Student: The target is human cyclin-dependent kinases regulatory subunit 2.

Target sequence: MAHKQIYYSDKYFDEHYEYRHVMLPRELSKQVPKTHLMSEEEWRRLGVQQSLGWVHYMIHEPEPHILLFRRPLPKDQQK

Starting binder sequence: MSEIERRIEEKLAELRLPIRLLKRFSRKRILRSKRRRFRRKIRRYVRRMAIRHLGLSPGSPPFKRFVRDLVRIYEKAIAEAEEEEANQ

All structures and binding outcomes here are computed, not measured.

What happens when the first step changes binder Pro18 to Leu and Leu21 to Asn?

Tutor: The design ranks higher and becomes the template, the best so far, on which further mutations are made. Pro18 touches target Met58, His60 and Leu68, while Leu18 keeps only Leu68. Position 21 moves from target His21 to Tyr12. Removing proline may steady the first helix, but neither mutation can be credited alone.

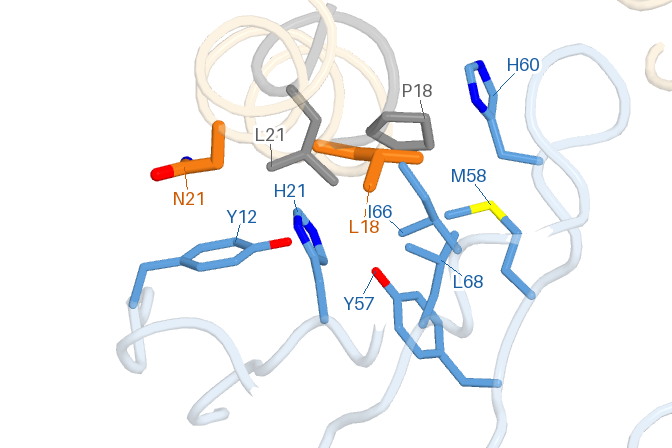
Pro18 to Leu and Leu21 to Asn, with old side chains gray, new ones orange, and target residues, including Tyr12, His21 and Leu68, blue. Throughout, dashed lines are the polar contacts of just the one model drawn; only those that persist from model to model count as bonds in the text.

Student: What about binder Ser26 to His with Arg48 to Tyr?

Tutor: Computed binding is about level, so the template stays. Ser26's hydrogen bond to target Glu63 and Arg48's salt bridge to target Glu61 both go. New contacts, including a salt bridge from binder Arg29 to target Glu63, may compensate.

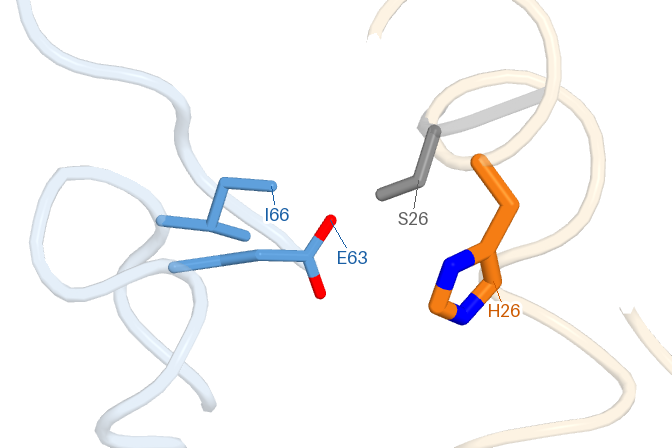
Ser26 to His beside target Glu63 and Ile66.

Student: And Phe38 to Tyr, in the binder's second helix?

Tutor: The modelled interface improves, and Tyr38 joins the template. Phe38 has no consistent contact, whereas tyrosine rests against target Pro62 and Glu63 and hydrogen-bonds to Glu63. The added hydroxyl probably explains the gain, giving this acidic loop a hydrogen-bond donor.

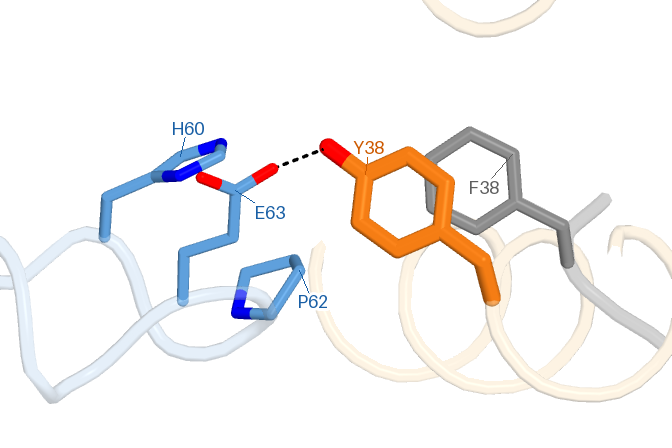
Phe38 to Tyr with target His60, Pro62 and Glu63.

Student: How do binder Leu18 to Met and Phe25 to His fare?

Tutor: They rank slightly lower and are dropped. In the current template, Leu18 reaches target His21, Met58, His60 and Leu68; methionine retains only Leu68. His25 gains a hydrogen bond to target Tyr7 but gives up phenylalanine's contacts with target Met23 and Ile66. Reduced nonpolar packing at either position could account for the dip.

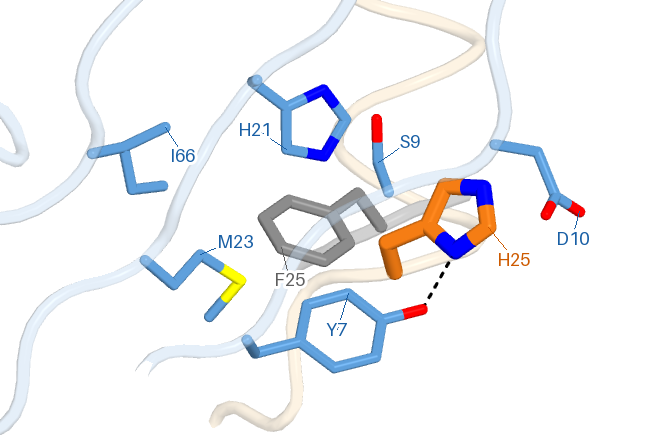
Phe25 to His among target Tyr7, His21, Met23 and Ile66.

Student: The next step takes binder Asn21 to Lys and Lys23 to Ile. What follows?

Tutor: Computed binding goes up, and both mutations enter the template. Lys21 lies against target Tyr12, as asparagine does. Ile23 just grazes target Glu63, where Lys23 has no lasting contact. Binder Phe25 also picks up target Tyr7 and Tyr8, so the benefit may be indirect, though the contacts don't reveal which mutation is responsible.

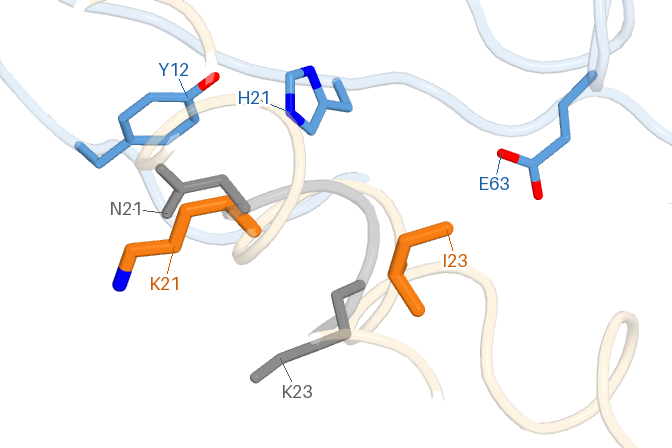
Asn21 to Lys and Lys23 to Ile with target Tyr12, His21 and Glu63.

Student: What does binder Leu17 to Met do?

Tutor: The ranking hardly moves, and Leu17 stays. Both side chains meet target Tyr12, which suggests that either nonpolar group can cover that ring.

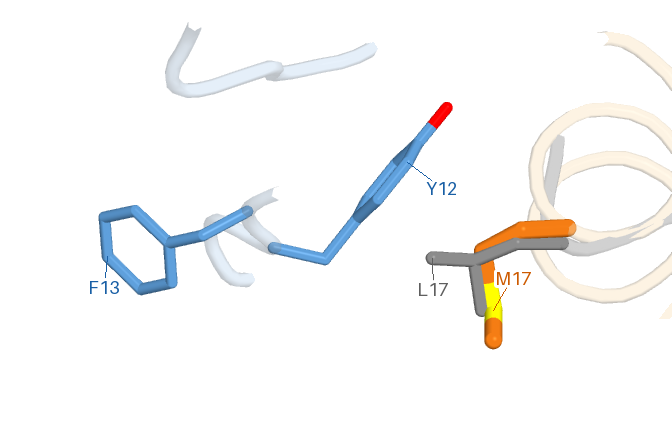
Leu17 to Met near target Tyr12 and Phe13.

Student: And binder Lys21 to Leu together with Lys41 to Tyr?

Tutor: That design ranks far lower and is set aside. In the template, Lys21 contacts target Tyr12 and Lys41 contacts target Pro62. The mutant cannot be placed reliably on the target, so there are no new contacts to explain the fall. The starting binder also has Leu21, which cautions against blaming leucine alone.

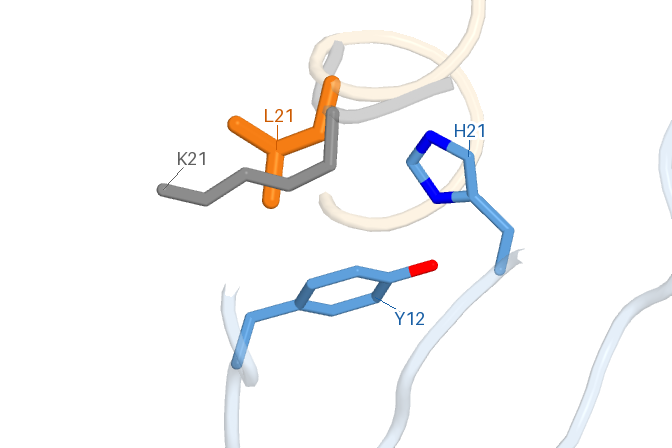
Lys21 to Leu with target Tyr12 and His21.

Student: What comes of binder Tyr45 to Lys and Arg52 to Asn?

Tutor: The modelled interface deteriorates sharply, so neither is kept. Tyr45 spans target His60, Glu61 and Pro62, while lysine loses His60. Asn52 adds a hydrogen bond to target Glu61 from a previously unengaged position, but the pair still loses. A broad ring may fit this loop better than a flexible chain, although this step doesn't isolate that effect.

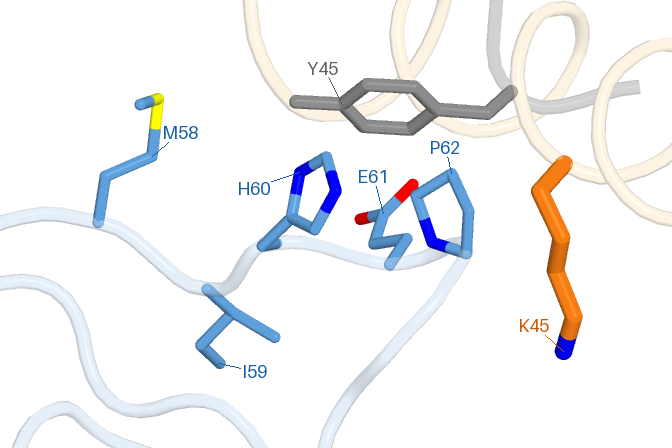
Tyr45 to Lys along the target loop from Met58 to Pro62.

Student: How about binder Lys21 to Tyr by itself?

Tutor: Computed binding is essentially unchanged, as is the template. Tyrosine sits against target Tyr12 just as lysine does, so a positive charge seems unnecessary here.

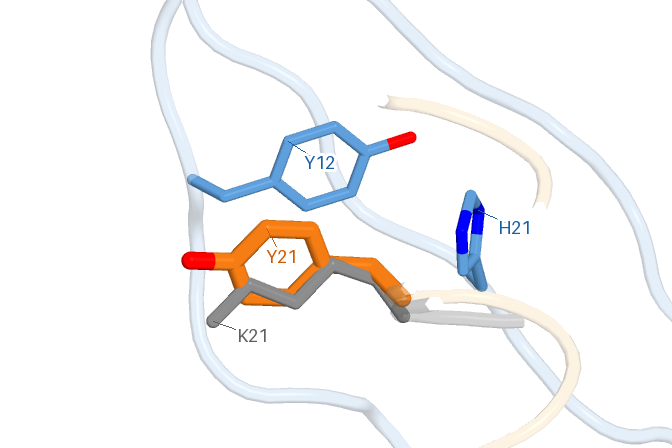
Lys21 to Tyr beside target Tyr12 and His21.

Student: What if binder Leu18 to Pro comes with Lys21 to Glu?

Tutor: Computed binding goes down steeply, and the pair is discarded. Position 18 trades target Met58 for Tyr57, while Glu21 still touches target Tyr12. Proline lacks the backbone hydrogen-bond donor a helix uses, so it may distort this segment. The charge reversal could also contribute.

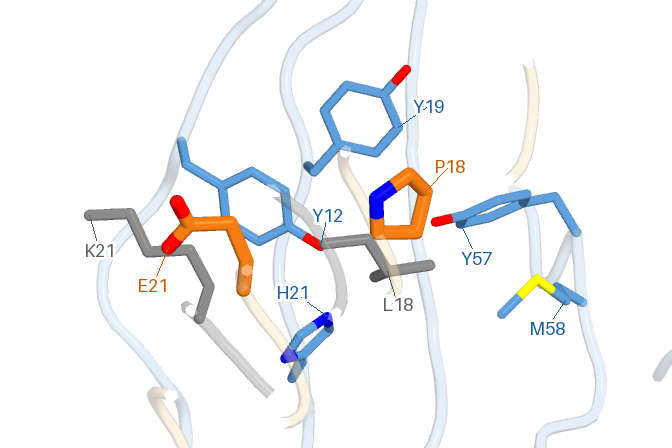
Leu18 to Pro and Lys21 to Glu with target Tyr12, Tyr57 and Met58.

Student: Where does binder Arg29 to Tyr land?

Tutor: About even with the template, which keeps arginine. Arg29 leans on target His65 and hydrogen-bonds to it; tyrosine instead meets target His3 and Met23. One set of contacts appears to substitute for the other.

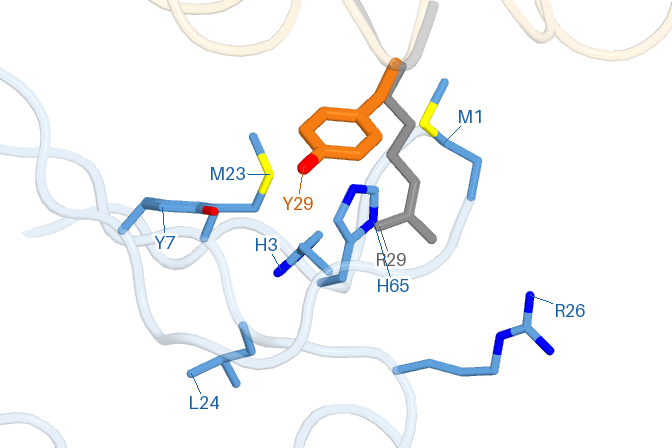
Arg29 to Tyr among target His3, Met23 and His65.

Student: And the step with binder Lys41 to Phe and Tyr45 to Arg?

Tutor: It ranks much lower and is not carried forward. The binder shifts on the target. Position 41 extends its contact from target Pro62 to include Met58 and Glu61. Arg45 abandons tyrosine's patch, target His60 through Pro62, for Met58 and a hydrogen bond to the Ile59 backbone. This again suggests that Tyr45 helps seat the binder, though again a second mutation is involved.

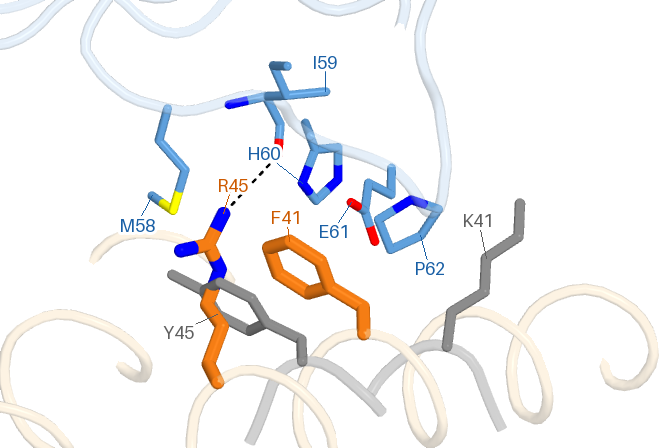
Lys41 to Phe and Tyr45 to Arg by target Met58 through Pro62, with the old binder overlaid on the new pose.

Student: What about binder Leu18 to Pro with Ile51 to Arg?

Tutor: The modelled interface deteriorates, and the template holds. Leu18's packing against target Met58 gives way to glancing contacts with target Tyr12, Tyr19, Tyr57 and Met58. Neither residue at position 51 engages the target consistently, so proline is the likelier cause, though an indirect effect of Arg51 is possible.

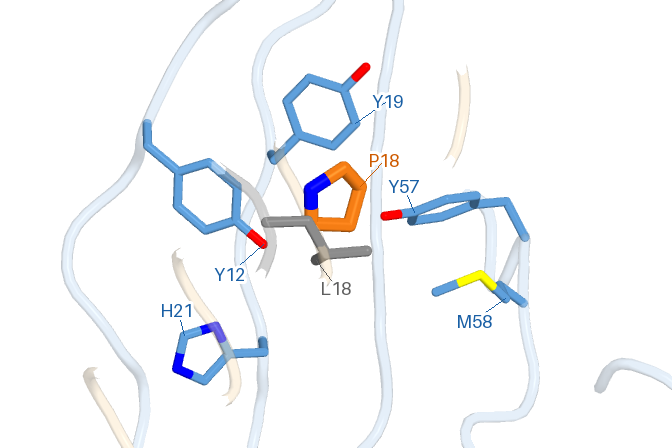
Leu18 to Pro near target Tyr12, Tyr19, Tyr57 and Met58.

Student: And binder Leu18 to Pro paired with Lys41 to Leu?

Tutor: This probably ranks lower, with some doubt, and is not adopted. Leu41 preserves lysine's contact with target Pro62. Pro18 loses target Met58 and only brushes the nearby tyrosines, consistent with leucine suiting this helix position better.

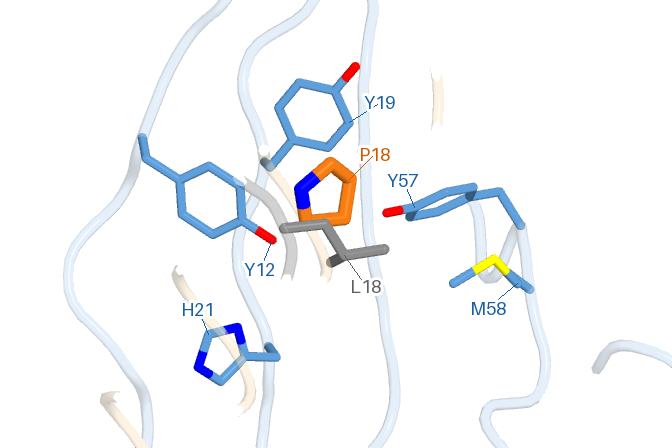
Leu18 to Pro with target Tyr12, Tyr19, His21, Tyr57 and Met58.

Student: How does binder Ile42 to Val compare?

Tutor: Computed binding holds roughly steady, and Ile42 remains. Valine is one carbon smaller but still reaches target Pro62, so that carbon seems dispensable.

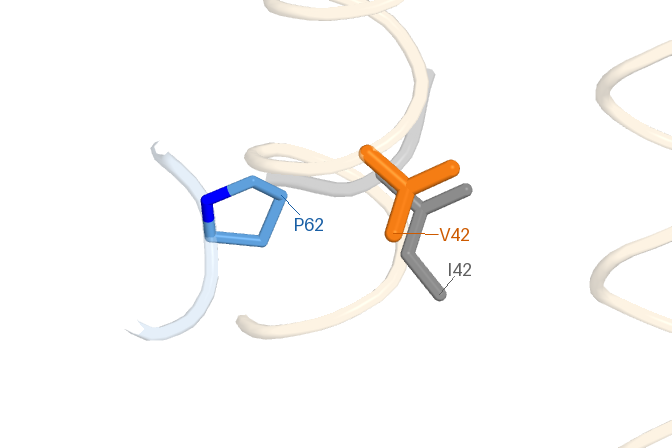
Ile42 to Val beside target Pro62.

Student: What happens with binder Phe25 to Leu?

Tutor: Computed binding goes down a long way, so Phe25 stays. Its ring touches target Tyr7, Tyr8 and Ser9 in a loop, and His21, Val22, Met23 and Ile66 in the strands. Leucine retains only Tyr7, Met23 and Ile66. Being nonpolar is apparently not enough: the site seems to need a wide, flat side chain.

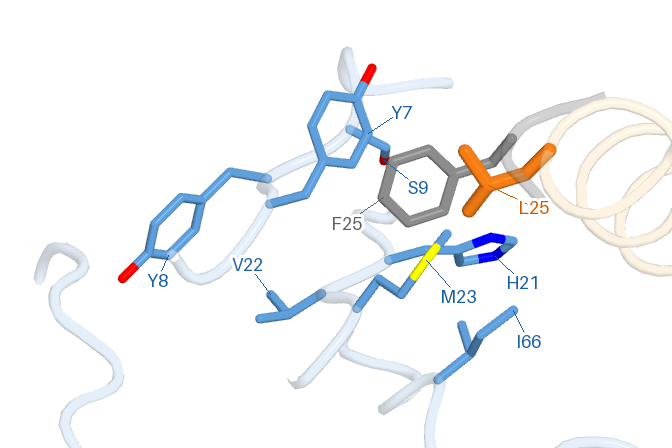
Phe25 to Leu amid target Tyr7 through Ser9, His21 through Met23, and Ile66.

Student: Which design comes out best overall?

Tutor: The template from the fifth step, which ranks far higher than the start and has a confidently predicted interface. Its net mutations are Pro18 to Leu, Leu21 to Lys, Lys23 to Ile and Phe38 to Tyr.

Final binder sequence: MSEIERRIEEKLAELRLLIRKLIRFSRKRILRSKRRRYRRKIRRYVRRMAIRHLGLSPGSPPFKRFVRDLVRIYEKAIAEAEEEEANQ

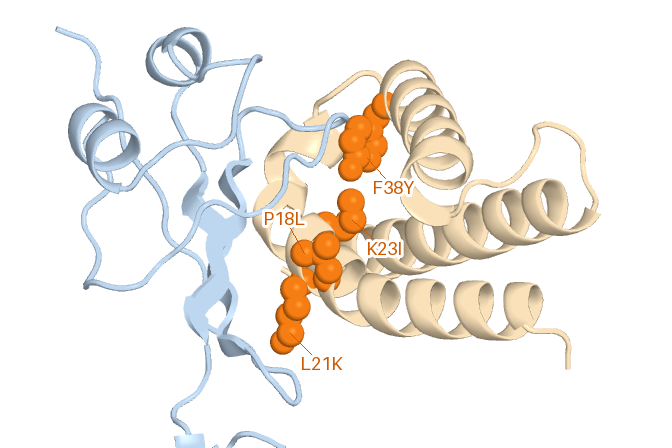
The final complex, with the target pale blue, the binder pale orange, and side chains that differ from the start as orange spheres.

Student: So what does this target want from a binder?

Tutor: On the binder's first helix, the predictions favor Phe25 spread across the target's strands and neighboring loop, with Leu18 against target Met58. Binder positions 17 and 21 cover target Tyr12 and allow some choice: leucine or methionine at 17, lysine or tyrosine at 21.

On the second helix, they favor tyrosines around the target loop from His60 to Glu63, with Tyr38 supplying a hydrogen bond and Tyr45 a packing surface. Isoleucine or valine serves at binder position 42. Binder Leu22 and Tyr74 also contact target His60, but no step varies them.

The predictions argue most directly against shrinking binder Phe25 to leucine. On the evidence of paired mutations, they also discourage proline at 18, lysine or arginine in place of Tyr45, and possibly glutamate at 21 or an aromatic ring at 41.